Scientist: How does a nanobody grip a site where greasy and aromatic side chains lie beside charged ones? It has to cover the former without stranding the latter away from water. The target is a polymerase nucleotidyl transferase domain-containing protein from the Microgenomates group.

Its sequence is: MDKTKIKKNLKIYVDRLKKTVDPEKIILFGSFASNKATKWSDIDILVVSDFKNIPEKKRDYILYDLSSGLIKNNDYQPYAITPEEYSGAKSWTIISEIKKDGVVLYSKN

The starting nanobody is: QLQLVESGGGLVQAGGSMRLSCAASRNIGRYHTGWHRQAPGKQRELVAKIRIGNTKYADSVKGRFTISRDNTKNTVYLQMNSLKVEDTAVYYCAALNILLSELYWGQGTQVTVSS

Colleague: Structures and outcomes here are computed rather than measured, with each mutation judged by how its predicted interface fares. Numbering runs sequentially along each chain, with no antibody scheme.

At the start, the binder's CDR1 loop reaches target Glu56, Lys57, Tyr79, Ala80 and Glu85. CDR2 meets the target helix bearing Asp60, Tyr61 and Tyr64, and the strand from Gln77 to Tyr79. CDR3 lies against a hydrophobic patch formed by target Leu46, Tyr79, Ile81, Ile94 and Ile95. Each variant is compared with the parent sequence, meaning the best design so far.

Scientist: What does R30W do in CDR1?

Colleague: It ranks far worse. Binder Arg30 forms salt bridges with target Glu56 and Glu85 and a hydrogen bond to the Ala80 backbone. With tryptophan, the binder cannot be placed reliably. A bulky, rigid ring probably fits badly between these acidic groups.

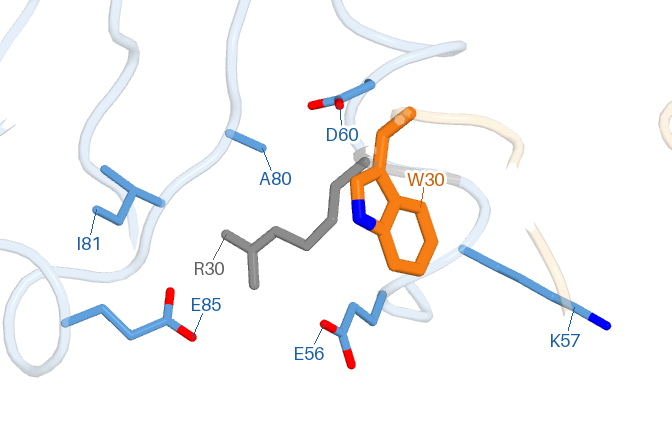
R30W near target Glu56, Ala80 and Glu85, with the old side chain gray, the new one orange and target residues blue. These views use one predicted model apiece and draw its polar contacts as dashes; the text follows the consensus of the predictions, so the two can differ.

Scientist: And S101N, in CDR3?

Colleague: Predicted binding is essentially unchanged. Binder Ser101 only grazes target Trp92, Thr93 and Ile94. Asparagine reaches the Trp92 backbone with a hydrogen bond, while binder Arg30 loses its salt bridge to target Glu56. The two changes may offset each other, and serine stays.

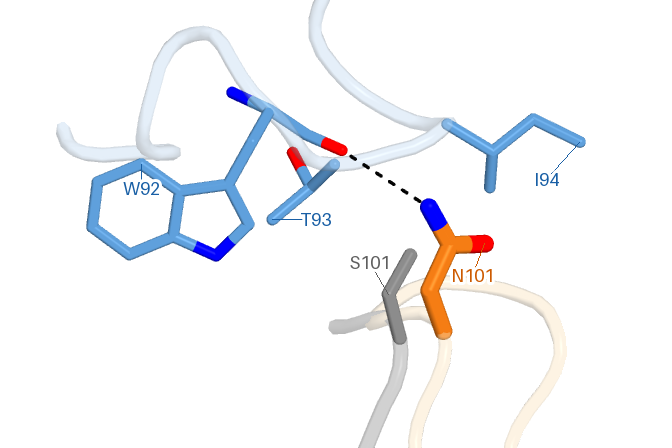
S101N beside target Trp92, Thr93 and Ile94.

Scientist: What about I98L, in the same loop?

Colleague: It ranks better and becomes the parent sequence. Binder Leu98 rests against target Tyr79 and Ile94 just as isoleucine does, and binder Arg30 loses its hydrogen bond to the target Ala80 backbone, so the contacts don't explain the gain. Moving the side chain's branch one carbon outward may allow a more comfortable fit.

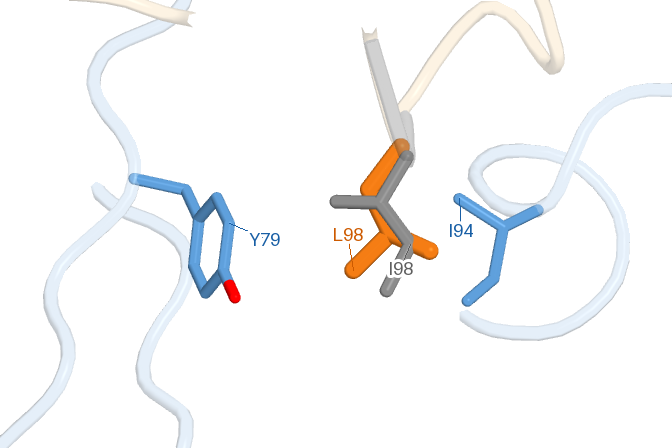
I98L with target Tyr79 and Ile94.

Scientist: Suppose that position becomes aromatic, with L98F.

Colleague: That is predicted to be neutral. Phenylalanine keeps leucine's contacts with target Tyr79 and Ile94 and adds Phe29. Elsewhere, the backbone of binder Ile52 gains a hydrogen bond to target Gln77, but binder Leu99 loses its packing against target Ile94. The ring seems to redistribute contacts without net benefit, and Leu98 stays.

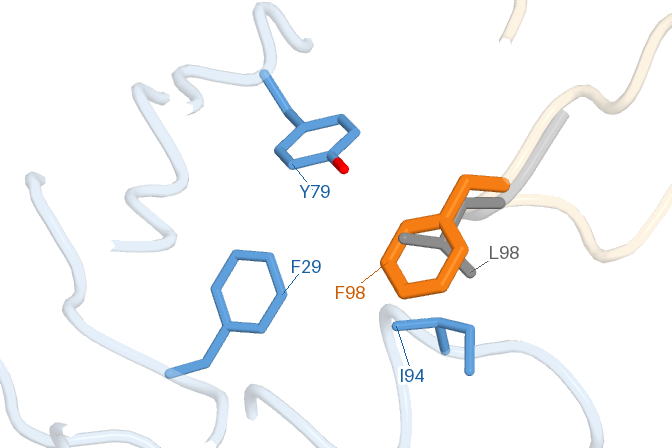
L98F among target Phe29, Tyr79 and Ile94.

Scientist: Back in CDR1, how does R30S fare?

Colleague: It ranks about the same. Serine gives up the salt bridges to target Glu56 and Glu85 and merely brushes Asp60. Meanwhile binder Lys56 pairs with target Asp42, binder Leu98 reaches target Phe29, and binder Ser101 bonds to the backbone of target Ile94, though binder Leu99 stops packing against that residue. The new contacts may compensate. Arg30 is kept, but its charge appears dispensable, which points to bulk as tryptophan's problem.

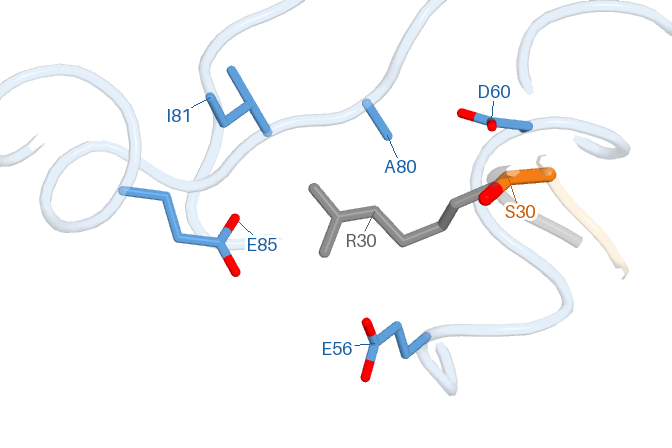
R30S near target Glu56, Asp60 and Glu85.

Scientist: What happens with L98V?

Colleague: Predicted binding is reduced. Binder Leu98 spans target Tyr79 and Ile94, whereas valine retains only Ile94. Binder Arg30 also regains its bond to the target Ala80 backbone while losing packing against Glu56. Valine is still hydrophobic, but it is probably too short to reach the tyrosine ring.

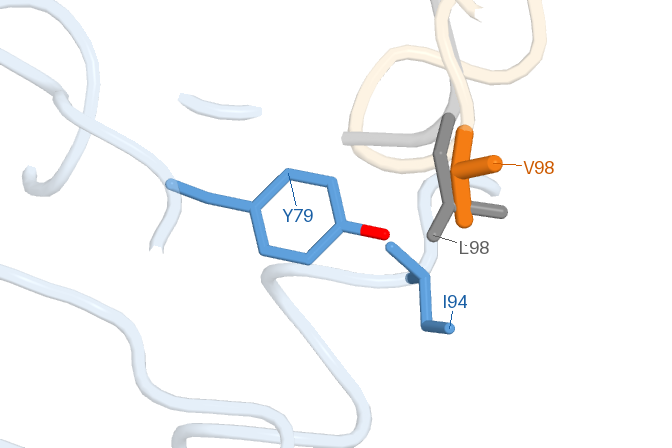
L98V beside target Tyr79 and Ile94.

Scientist: And L98G?

Colleague: That brings a large predicted loss. Glycine removes the side chain that lies against target Tyr79 and Ile94, and no dependable arrangement of the complex emerges. Lost hydrophobic burial is a likely cause, and glycine's flexibility may also loosen CDR3.

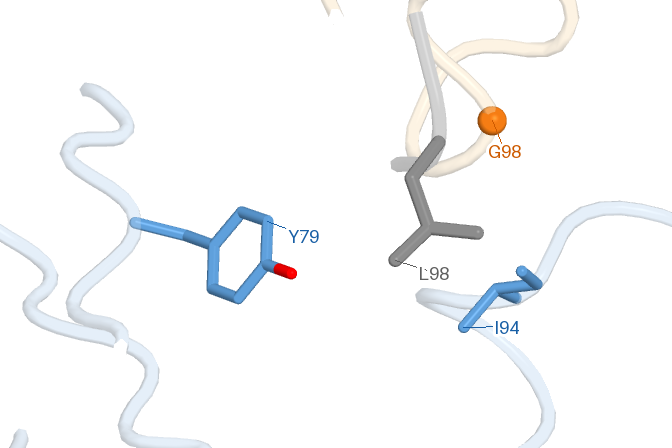
L98G with target Tyr79 and Ile94.

Scientist: Turning to CDR2, what does R51Y do?

Colleague: It is expected to hurt. Binder Arg51 forms a salt bridge with target Asp60, donates hydrogen bonds to Gln77 and the Pro78 backbone, and leans on Tyr79. Tyrosine manages a hydrogen bond to Asp60 and contact with Gln77 and Tyr79. Its lone hydroxyl apparently cannot replace a charged group that donates in several directions.

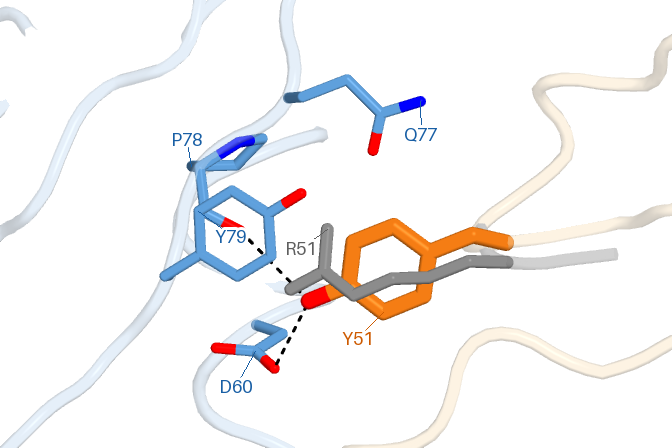
R51Y among target Asp60, Gln77, Pro78 and Tyr79.

Scientist: How about R51A?

Colleague: This variant ranks far worse. A methyl group can supply neither arginine's charge pairing with target Asp60 nor its hydrogen bonds to the neighboring strand. The binder's placement becomes uncertain, suggesting that this network helps position the whole nanobody.

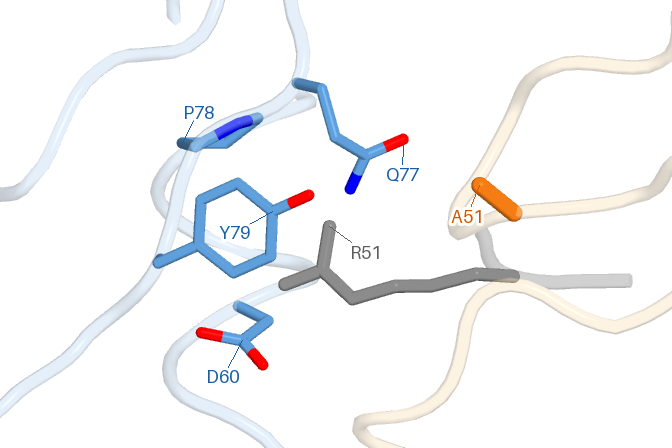
R51A near target Asp60, Gln77, Pro78 and Tyr79.

Scientist: What comes of G29S, in CDR1?

Colleague: It gives a predicted gain and joins I98L in the parent sequence. Binder Gly29 makes only glancing contact with target Asp60. Serine nestles against target Lys57 and hydrogen-bonds to its backbone. A small polar side chain seems to suit the space beside this helix, and replacing glycine may also steady the loop.

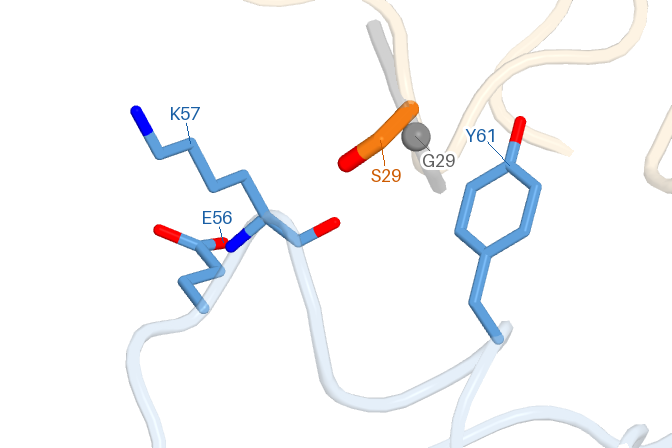
G29S beside target Glu56, Lys57 and Tyr61.

Scientist: On that parent sequence, what does R51H do?

Colleague: It is predicted to be strongly deleterious. Where binder Arg51 engages target Asp60 and the strand from Gln77 to Tyr79, histidine hardly reaches either. It is shorter and mostly uncharged at neutral pH, so the position probably needs arginine's combination of reach, charge and hydrogen bonding.

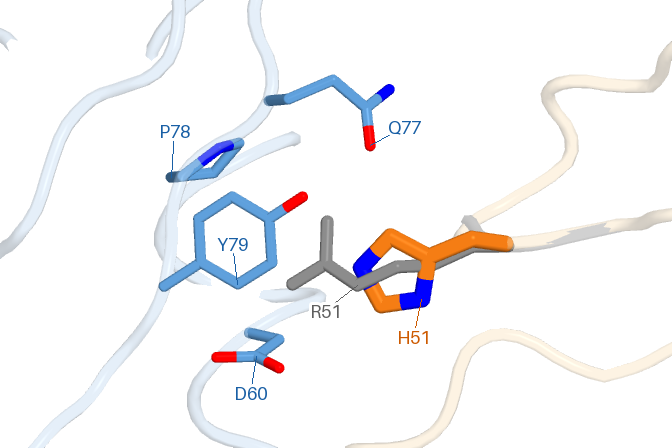
R51H with target Asp60, Gln77, Pro78 and Tyr79.

Scientist: And next door, I52L?

Colleague: The ranking hardly moves. Leucine keeps binder Ile52's contacts with target Asp60, Tyr61 and Tyr64 and adds Pro78, while the backbone of binder Arg51 gains a hydrogen bond to target Gln77. This helix face seems to accept either isomer, and Ile52 stays.

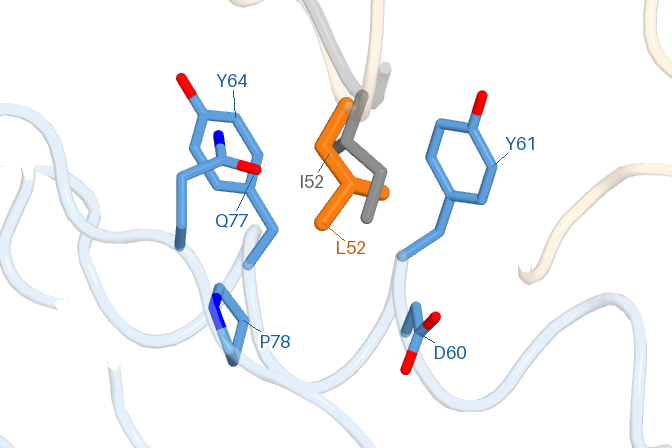
I52L among target Asp60, Tyr61, Tyr64 and Pro78.

Scientist: What about L103R, toward the end of CDR3?

Colleague: It is predicted to be neutral. Neither leucine nor arginine at binder position 103 makes lasting contact with the target, which probably explains why such different chemistry matters so little. The mutation is not carried forward.

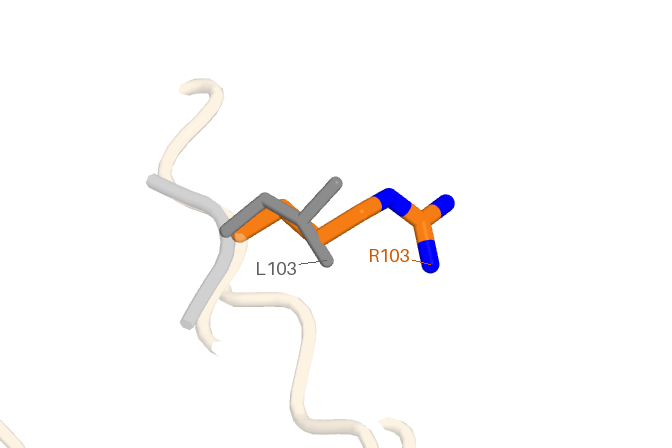
L103R, with no target residue close enough to be drawn.

Scientist: What does L98G do now that the binder carries Ser29?

Colleague: Again it ranks far worse. Without binder Leu98 resting on target Tyr79 and Ile94, the nanobody has no well-defined position on the target. The added hydrogen bond in CDR1 apparently cannot make up for the missing side chain in CDR3.

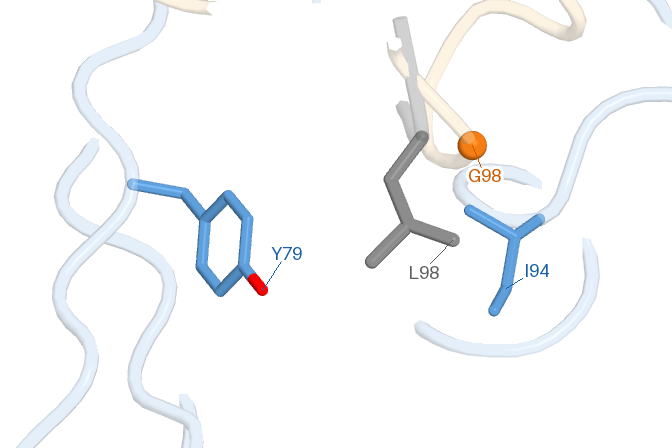
L98G near target Tyr79 and Ile94.

Scientist: How does L99M, also in CDR3, compare?

Colleague: Predicted binding is about unchanged. Binder Leu99 sits among target Leu46, Tyr79, Ile81, Ile94 and Ile95. Methionine keeps them all and extends to Phe29 and the target's own Ile98. The cost of ordering a more flexible chain may cancel the added contact, so the parent sequence stands.

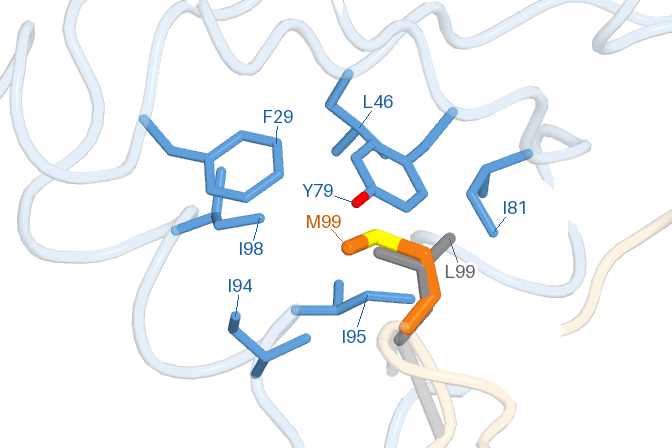
L99M among target Phe29, Leu46, Tyr79, Ile81, Ile94, Ile95 and Ile98.

Scientist: And L99V?

Colleague: Predicted binding is improved, and the mutation enters the parent sequence. Valine keeps leucine's packing with target Leu46, Tyr79 and Ile95, gives up that with Ile81 and Ile94, and picks up Phe29. Its backbone now hydrogen-bonds to the backbones of target Ile94 and Ile95, and binder Ser101 settles against target Thr93. Valine is compact and favors an extended backbone, which may let the two main chains draw together.

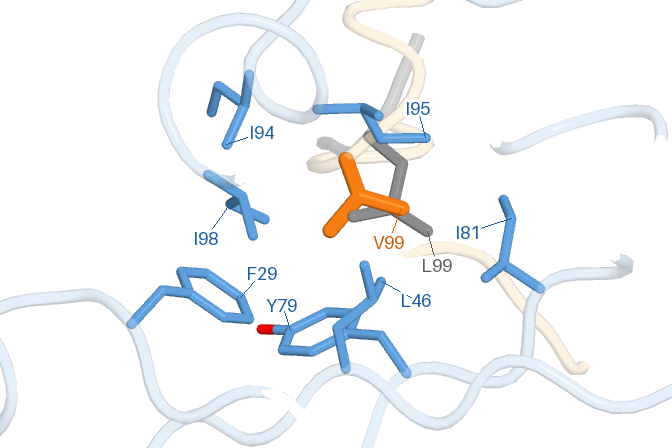
L99V with target Phe29, Leu46, Tyr79, Ile81, Ile94 and Ile95.

Scientist: With binder Val99 alongside, how does L98F fare?

Colleague: This time it ranks worse, so leucine stays. Binder Leu98 now rests only on target Tyr79, while phenylalanine also spreads to Phe29, Leu46, Ile94 and Ile95. Binder Val99 gains contact with target Glu85 but loses Leu46, Tyr79 and its backbone bond to Ile94. The ring probably crowds its neighbor out of the patch. A mutation predicted to be neutral in one sequence can thus be deleterious in another.

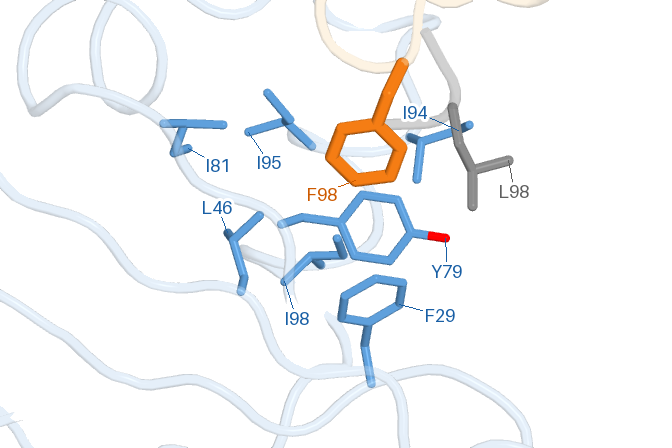
L98F among target Phe29, Leu46, Tyr79, Ile94 and Ile95.

Scientist: What does S29R do in CDR1?

Colleague: It is expected to hurt badly, and serine is retained. Binder Ser29 tucks against target Lys57 and Tyr61 and hydrogen-bonds to the Lys57 backbone. With arginine, the arrangement of the complex becomes unreliable. The long side chain may not fit, and its positive charge could be repelled by that lysine.

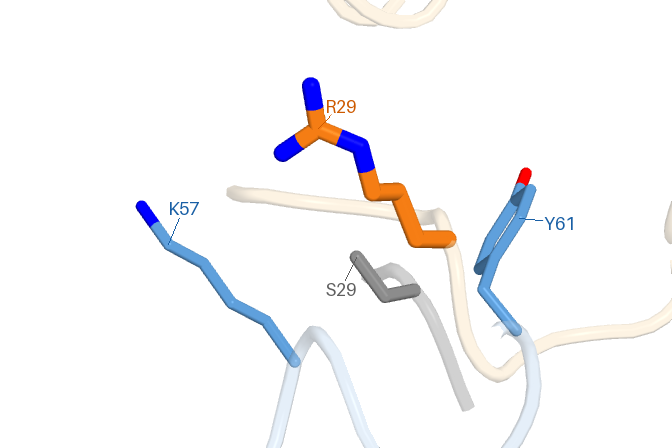
S29R beside target Lys57 and Tyr61.

Scientist: Which design ranks best overall?

Colleague: The one carrying G29S+I98L+L99V. It ranks far better than the starting nanobody, and its interface is predicted with confidence.

Its sequence is: QLQLVESGGGLVQAGGSMRLSCAASRNISRYHTGWHRQAPGKQRELVAKIRIGNTKYADSVKGRFTISRDNTKNTVYLQMNSLKVEDTAVYYCAALNLVLSELYWGQGTQVTVSS

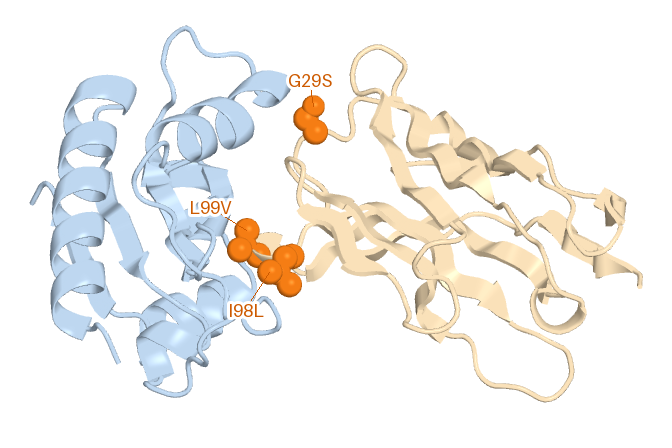
The whole final complex, with the target pale blue, the binder pale orange and the side chains of G29S+I98L+L99V as orange spheres.

Scientist: So what does this target want from a binder?

Colleague: The predictions favor a charged anchor beside a closely fitted hydrophobic pair. The anchor is binder Arg51, linking target Asp60 to the strand from Gln77 to Tyr79, and tyrosine, histidine and alanine all fall short there. The pair is binder Leu98, long enough to rest on target Tyr79, and binder Val99, which fills the neighboring patch while its backbone bonds to target Ile94 and Ile95. Around these, the predictions favor a small hydrogen-bonding serine at binder position 29 and accept isoleucine or leucine at 52.

They argue against shortening binder position 98, placing phenylalanine there beside Val99, or introducing arginine at 29 or tryptophan at 30. Extra contacts alone often leave the ranking unchanged, and the predicted gains all come from modest adjustments of side-chain size and shape.